User: The target is a type II toxin-antitoxin system RelE/ParE family toxin from Lactobacillales.

Target sequence: MEKPEFEIFIRPNGHAEFLDFLGTLSQDDQDMVNGLIKAVEDVGMLHAIRKQWVKKLARNLYELRMSTDDTIQRVIYFHVAGPRYIITHGFTKKQEKTPRRQI

Starting nanobody, numbered sequentially rather than by an antibody scheme: QLQLVESGGGLVQAGGSLRLSCTASGSNFDMGWFRQGPGKEREFVASISWDDGRTYYVDSVKGRFTISRDNAKNTLYLQMNSLKSEDTAVYYCAAIPVRDGLASLHWGKGTRVTVSS

Co-folded model of the target and the binder:
């Protein structure tokens, strides 16, 4: 059984958008994001989707989603070949409380 | 509010055994153990699914560690046998509740395990 192996997309100039994203998070939130990524590596993509840790957004496009305090962290990745998956970036969305967005 | 309280860490000789416990203030979520050794990133050790009881282990602990769960007491256990110096780490209980399709990961404060040779 091949476990997923996550890699981070790195631009030719060495810049990694996912690392920039992690840098916007507290250390506790970084640990939570990285912890869930490691959990997905161990249980595999089939089980991670079943457990709702990951959502398939489109053909070969996946989102790892997690709640941290009043925010949602989203990590975008896709499959390359064999066990290899590449994380492109992440972003933070505030959780919407009822009824903050009425327009 | 999910609370996780670990216990059972300590100093043990190589080849020895320890049993870790984690009491949760809730139920109906996957639970597991992570560990952080000196100068290393936190790594996955073992987990158990709440719905079907399936267990997962990192390769380095297979055959030596056993994860189990007492659902009546909301308590997670890690039986660690044949301990090696490489197992020295702070062990964190973890829980992954899912609400409305969103996972969250919660950590305990950790319990230290030191394996001396």
């Amino acid at each position: 059984m091949e476990k997923p192996e996550f890699e981070i997309f790195i631009r030719p100039n060495g810049h990694a958008e996912f690392l920039d994203f992690l840098g916007t998070l507290s250390q506790d939130d970084q640990d939570m994001v990285n912890g869930l990524i490691k959990a997905v590596e161990d249980v595999g993509m089939l089980h991670a989707i079943r457990k709702q840790w990951v959502k398939k957004l489109a053909r070969n496009l996946y989102e790892l989603r997690m709640s941290t305090d009043d925010t949602i962290q989203r990590v975008i990745y896709f499959h390359v070949a064999g066990p290899r998956y590449i994380i492109t970036h992440g972003f933070t969305k505030k959780q919407e409380k009822t009824p903050r967005r009425q327009i | 509010q999910l609370q996780l309280v670990e216990s059972g860490g300590g100093l043990v000789q190589a080849g020895g055994s320890l049993r870790l416990s984690c009491t949760a203030s809730g139920s109906n979520f996957d639970m597991g153990w992570f560990r952080q050794g000196p100068g290393k990133e936190r790594e996955f050790v073992a987990s158990i699914s709440w719905d079907d009881g399936r267990t997962y282990y990192v390769d380095s602990v297979k055959g030596r560690f056993t994860i189990s769960r007492d659902n009546a007491k909301n308590t997670l256990y890690l039986q660690m046998n044949s301990l090696k110096s490489e197992d020295t780490a702070v062990y964190y209980c973890a829980a992954i509740p899912v609400r409305d399709g969103l996972a969250s990961l919660h950590w305990g404060k950790g319990t230290r395990v030191t394996v001396s040779s």

Model: Every structure and effect on binding described here comes from computation, not from experiment.

User: What does A103V do in the nanobody's CDR3 loop?

Model: The predicted effect is positive. A103 rests against target W53 and forms a backbone-to-backbone hydrogen bond with S67. Valine keeps both, reaches target L36 and M66, and adds backbone pairing with R65. Its branched side chain probably fills this hydrophobic patch better while suiting an extended backbone. Elsewhere, binder F44 gains target A39 and binder Y56 gains target H47, though binder I96 loses L36. A103V enters the template.

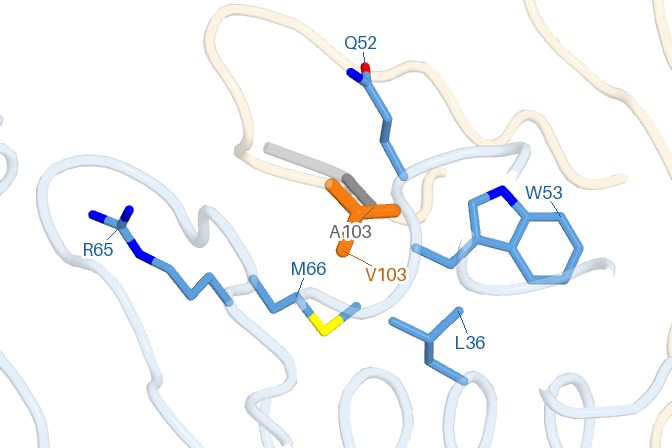
A103V with target L36, W53, R65 and M66, showing the old side chain in gray, the new in orange and the target's residues in blue. Each close-up shows one of several predicted models, with close polar atoms joined by dashes; the text follows the consensus of the predictions, so the two can differ.

User: How about S49Q, in CDR2?

Model: It ranks worse than the template. S49 only grazes target H47, R50 and K51, whereas glutamine hydrogen-bonds to K51. The added bond leaves the result unexplained, though a longer side chain may be awkward to accommodate here.

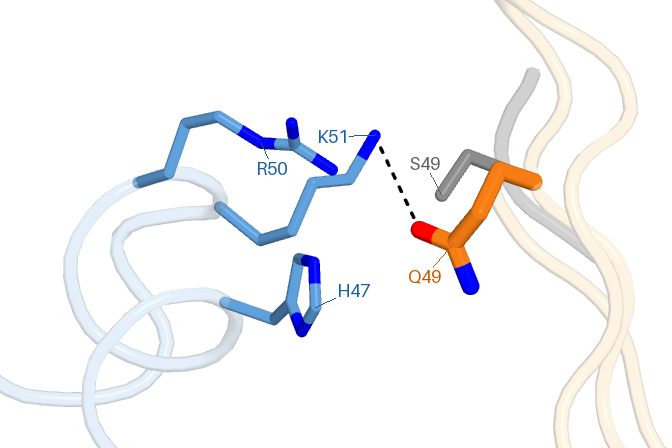
S49Q beside target H47, R50 and K51.

User: What happens with D30K, in CDR1?

Model: The calculation strongly disfavors it. D30 forms a salt bridge with target K51 and lies against W53. The lysine variant cannot be placed reliably, so its contacts are unknown. A likely cause is that it removes the acid paired with K51 and puts a like charge there.

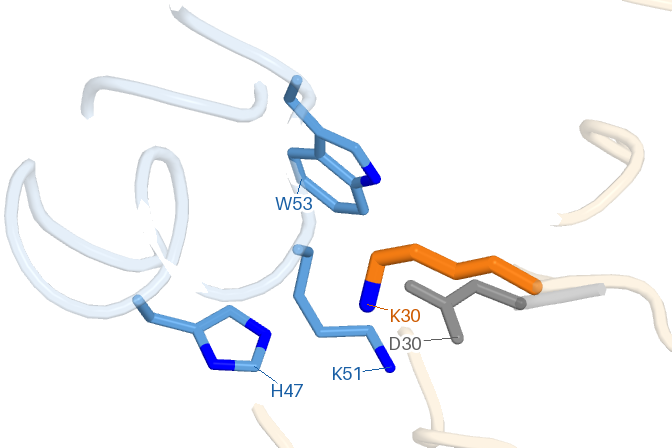
D30K, superimposed on the template's pose, with target H47, K51 and W53.

User: And L105M, near the end of CDR3?

Model: This mutation is expected to reduce affinity. L105 sits against target helix residues M32 and G35. Methionine keeps these and reaches L36, but binder V103 loses its contact with target M66. The longer, more flexible chain may disturb its neighbor's packing, and leucine stays.

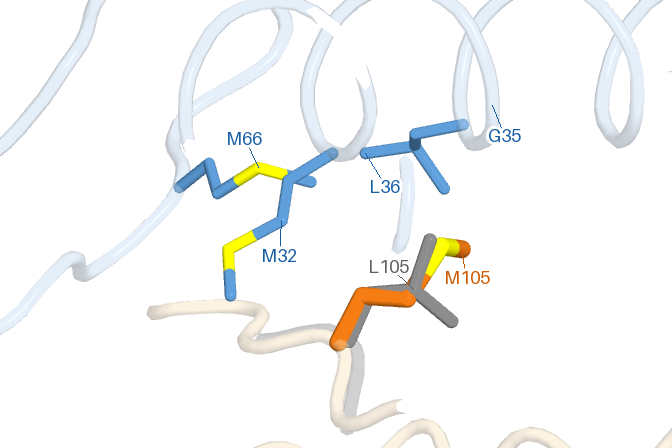
L105M among target M32, G35, L36 and M66.

User: What if R54I, R99K and V103A come together?

Model: The combination is inferior by the score. R54I removes a positive charge close to target R50, but isoleucine finds no lasting contact, and neither residue at binder position 99 has one. V103A gives up target L36, M66 and the backbone bond to R65. The salt bridge from binder D59 to target K3 also disappears. Reversing the first round plausibly contributes, although the effects cannot be separated here.

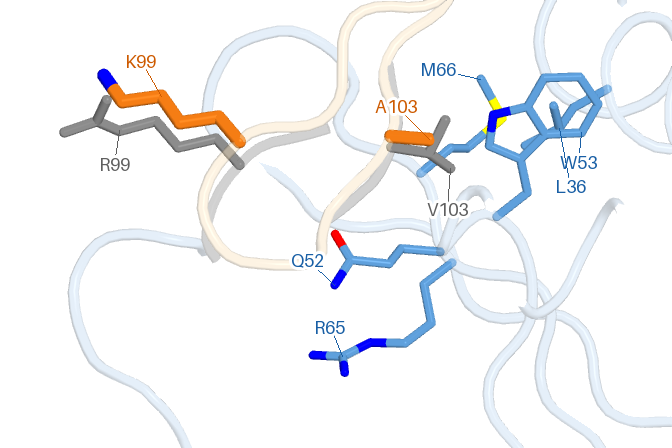
V103A and R99K, with target L36, W53, R65 and M66.

User: What does R99K do alone?

Model: It ranks about the same. Neither arginine nor lysine at this CDR3 position holds a persistent contact with the target, and the charge is conserved. That points toward the other mutations as the source of the previous round's loss. The template keeps R99.

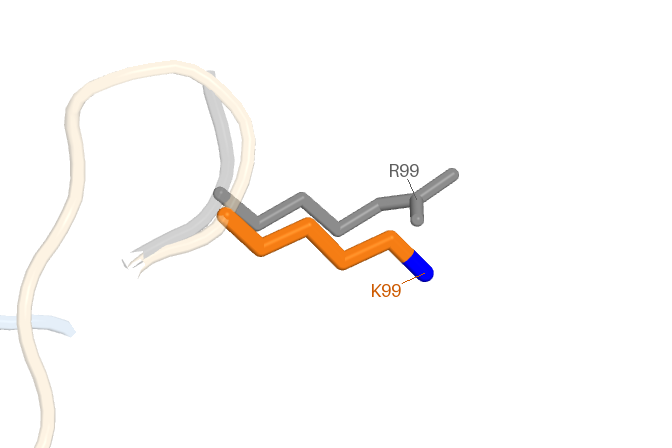
R99K, with no target residue close enough to draw.

User: How does D30Y fare?

Model: Its predicted effect is strongly negative. Tyrosine cannot reproduce the aspartate's salt bridge to target K51, and no dependable pose emerges to show whether its ring could use W53. Since a neutral residue also fares badly, repulsion from lysine is probably not the whole explanation at this position.

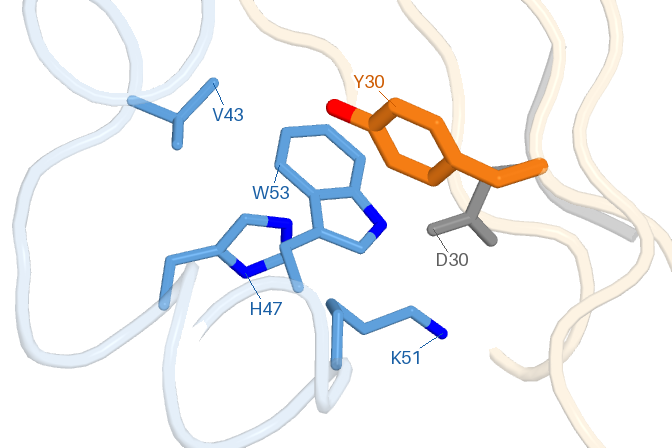
D30Y, overlaid on the template's pose, with target V43, H47, K51 and W53.

User: What about D51Y, in CDR2?

Model: It ranks far worse. Binder D51 forms salt bridges with target R50 and K51, while tyrosine settles on no target residue. This basic stretch of helix appears to need a negatively charged partner, which an aromatic ring cannot supply.

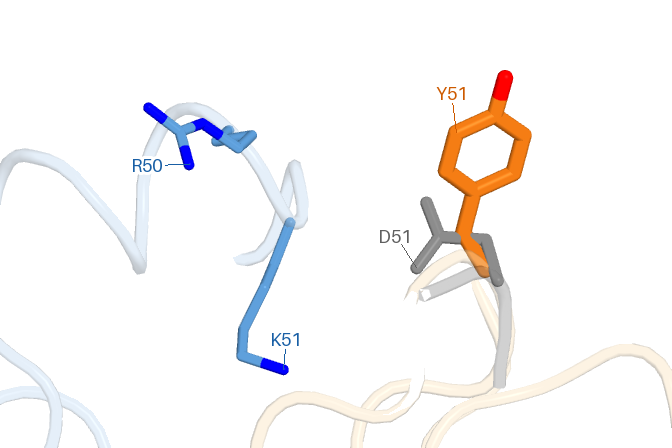
Binder D51Y with target R50 and K51.

User: What is the result for R99G?

Model: The calculation disfavors it. Glycine, like arginine, has no stable target contact, and binder D30 even gains a hydrogen bond to target W53, so the contacts do not explain the loss. Extra loop flexibility or the missing positive charge could be responsible.

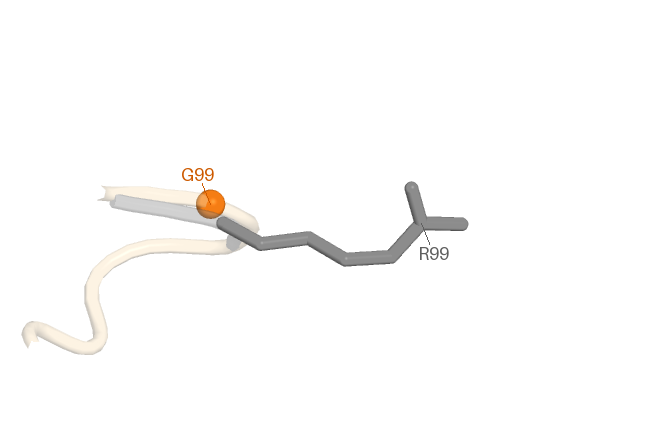
R99G, with no target residue within drawing range.

User: And R99D?

Model: That also ranks worse, again without a lasting target contact before or after. With lysine tolerated and both glycine and aspartate disfavored, position 99 may prefer a long, positive side chain for indirect reasons, such as loop shape.

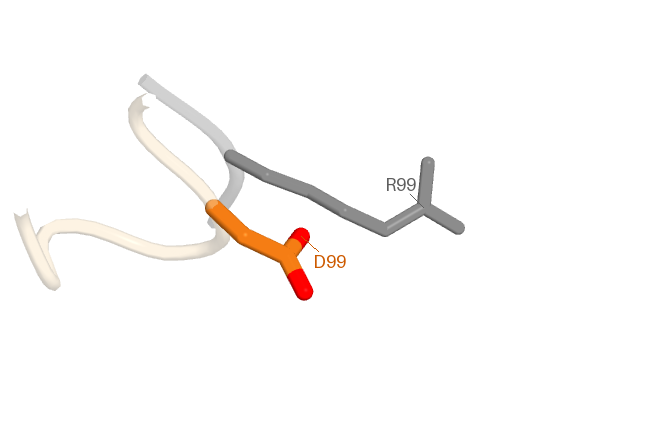
R99D, with no target residue near enough to show.

User: Further along CDR3, what does G101A do?

Model: It is expected to reduce affinity sharply. G101 only brushes target R65, and the alanine variant has no trustworthy modelled placement. Glycine allows backbone angles and close approaches that other residues resist, so even a methyl group may disrupt the loop's fit.

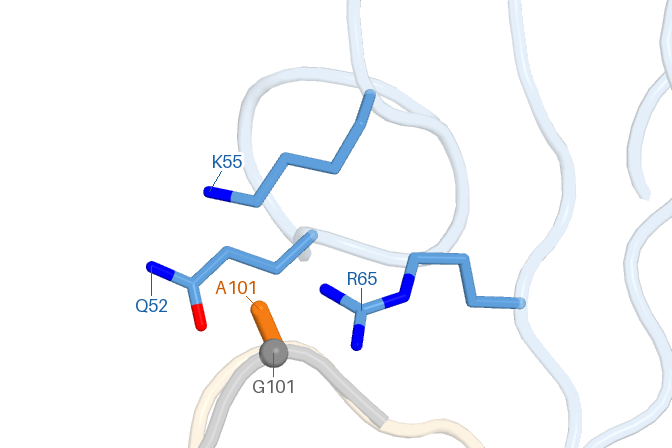
G101A near target Q52, K55 and R65.

User: How about Y56F, just past CDR2?

Model: This one is superior by the score. Y56 lies against target V43 and H47 and hydrogen-bonds to H47. Phenylalanine keeps the packing without that bond, while binder D30 gains a hydrogen bond to target W53. The ring seems to be the useful part, and the hydroxyl may not repay the cost of shedding water. Y56F joins A103V in the template.

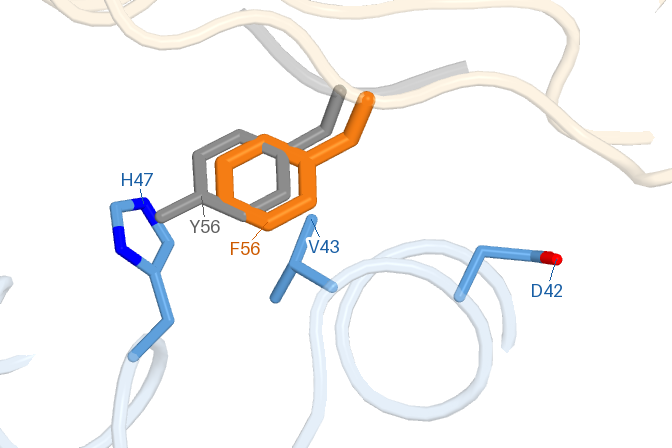
Y56F beside target D42, V43 and H47.

User: What comes of combining S49A, R54E and F56Y?

Model: Together they have a negative predicted effect. In this template S49 hydrogen-bonds to target H47, whereas alanine merely skims K51. R54E trades a faint contact with H47 for a salt bridge to target R50, but binder D51 loses its own bridge to R50, so the acids may compete. F56Y restores the hydroxyl bond to H47, undoing the previous round, and binder V58 loses target D42. No single mutation can be assigned the loss.

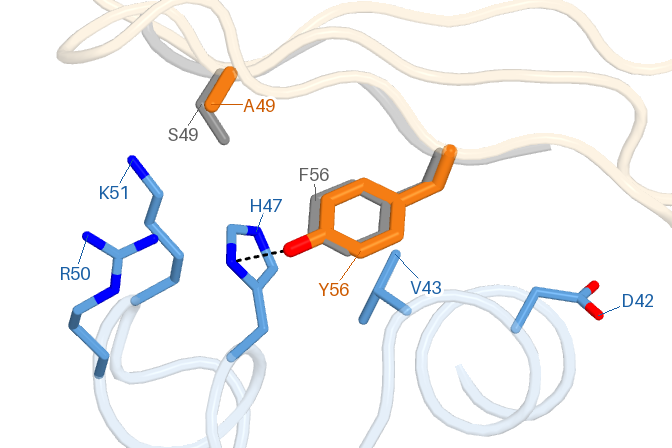
F56Y and S49A with target V43, H47, R50 and K51.

User: And R54Y with V98A and S104D?

Model: That set is far inferior by the score. Y54 packs against target H47, A98 touches W53 as well as Q52, and D104 contacts S67 more fully than serine does. Binder D100 also gains a salt bridge to target K55 and backbone hydrogen bonds to Q52 and R65. However, binder D30 loses its packing with target W53, S49 its bond to H47, and D51 its bridge to R50. These losses may outweigh the gains, but which mutation causes them is unresolved.

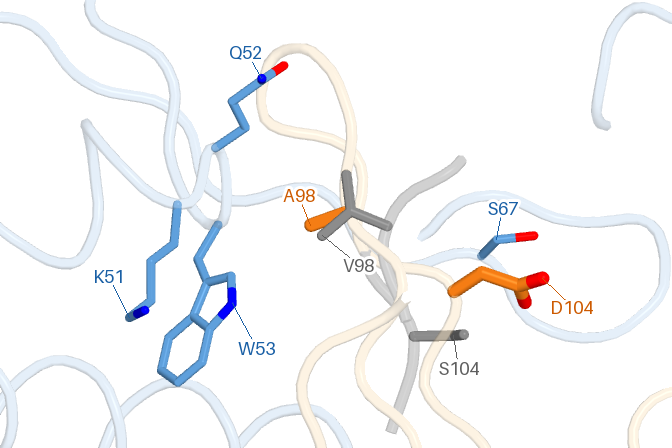
V98A and S104D with target K51, Q52, W53 and S67.

User: What does S49T do?

Model: It ranks worse. Serine's hydrogen bond to target H47 gives way to a glancing contact, and binder D30 loses its hydrogen bond to target W53. Threonine retains a hydroxyl but adds a methyl group. Together with S49Q, this suggests there is little room for anything larger than serine.

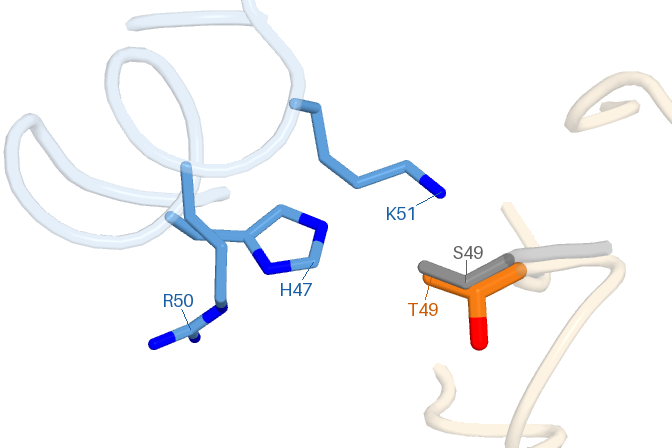
S49T near target H47, R50 and K51.

User: How does L102Y, in CDR3, compare?

Model: Predicted affinity is essentially unchanged. L102 lies along target R65, S67 and Q73. Tyrosine contacts R65, M66 and Q73 and hydrogen-bonds to Q73, while binder D30 loses its hydrogen bond to target W53. It looks like an even exchange, and the template keeps leucine.

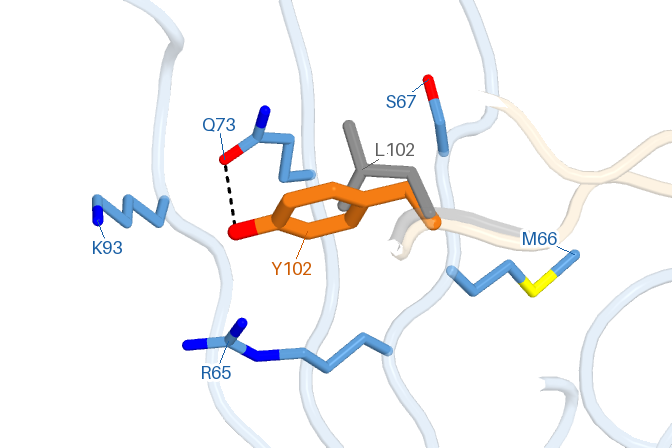
L102Y with target R65, M66, S67 and Q73.

User: What about S104T?

Model: It is disfavored by the calculation. S104 makes only slight contact with target S67, and threonine adds an equally slight one with M32. The hydrogen bond from binder D30 to target W53 goes, but it also goes in the previous round without a net penalty, so the contacts offer no clear explanation.

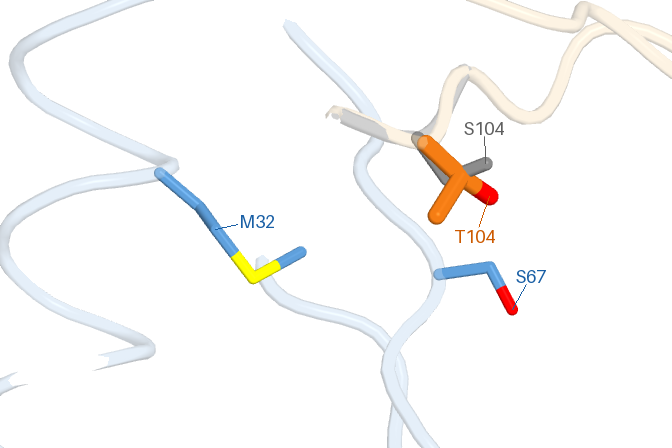
S104T beside target M32 and S67.

User: And D30W?

Model: A large drop in affinity is expected. D30 offers a salt bridge to target K51, plus packing and a hydrogen bond with W53, while the tryptophan variant yields no reliable pose. Lysine, tyrosine and tryptophan all remove the acid and add bulk, so charge, size or both may matter.

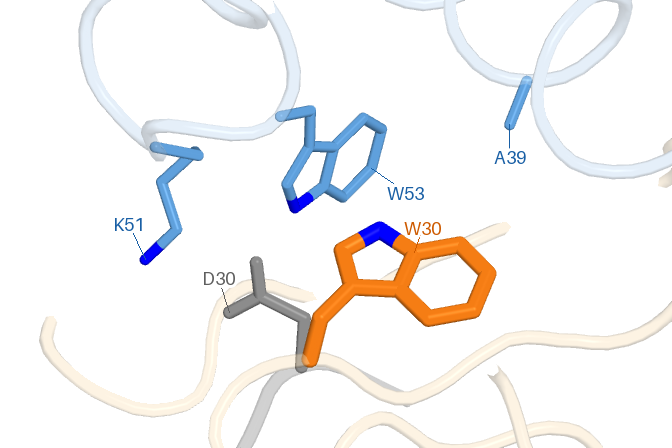
D30W, placed on the template's pose, with target A39, K51 and W53.

User: What happens with W50D, I96Y and L102Y together?

Model: The calculation favors them, and all three enter the template. In CDR2, W50 hardly reaches target K51, whereas D50 forms a salt bridge with it. In CDR3, I96 contacts only target W53, while the larger Y96 also covers L36 and A39. Y102 keeps target R65, adds a hydrogen bond to it, and exchanges S67 and Q73 for M66 and I72.

Elsewhere, binder G101 gains a backbone hydrogen bond to R65, and binder F44 reaches target V43. Binder D30 shifts its hydrogen bond from W53 to target H47, which loses its bond with binder S49. Better charge pairing and fuller packing are plausible reasons for the gain. L102Y alone is neutral, hinting at a role for the other mutations or their interplay, but neither is tested alone.

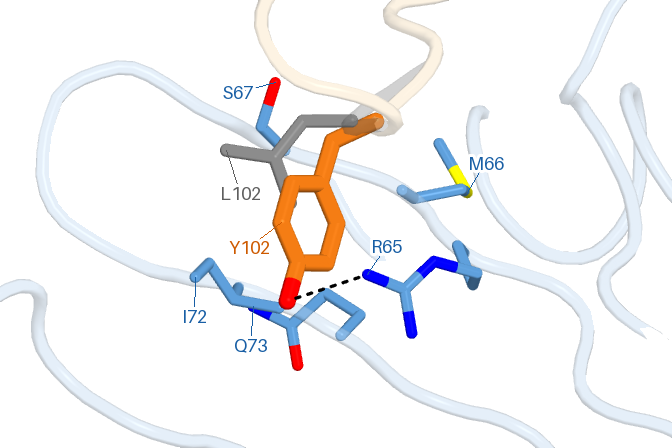
L102Y among target R65, M66, S67, I72 and Q73.

User: Which design is best overall?

Model: The one carrying W50D, Y56F, I96Y, L102Y and A103V. It ranks far better than the starting nanobody, and its interface is predicted with confidence.

Final sequence: QLQLVESGGGLVQAGGSLRLSCTASGSNFDMGWFRQGPGKEREFVASISDDDGRTFYVDSVKGRFTISRDNAKNTLYLQMNSLKSEDTAVYYCAAYPVRDGYVSLHWGKGTRVTVSS

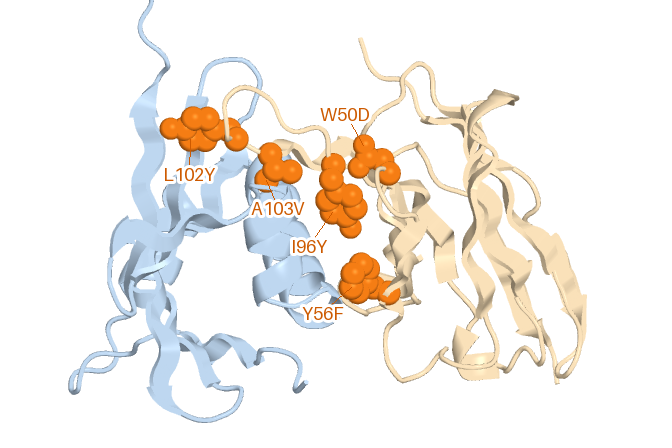
The whole final complex, with the target in pale blue, the binder in pale orange and the side chains that differ from the start as orange spheres.

User: What does this target want from a binder?

Model: The predictions favor small acidic side chains facing target R50 and K51, supplied by binder D30, D50, D51 and D52. The evidence is strongest for D30 and D51.

They also favor well-fitted hydrophobic packing. Binder V103 and Y96 cover the patch around target L36 and W53, F56 lays a plain aromatic ring against target V43 and H47, and L105 meets target M32 and G35. The backbone at binder position 103 pairs with target R65 and S67, and either leucine or tyrosine suits position 102 beside that strand.

In the binder, the predictions support keeping glycine at 101, serine at 49 and 104, and arginine or lysine at 99. They argue against replacing the acids at 30 or 51 with bulky residues, enlarging those glycine and serine positions, or using methionine at 105. An added contact is not enough to improve predicted affinity, especially when existing salt bridges or packing are lost along the way.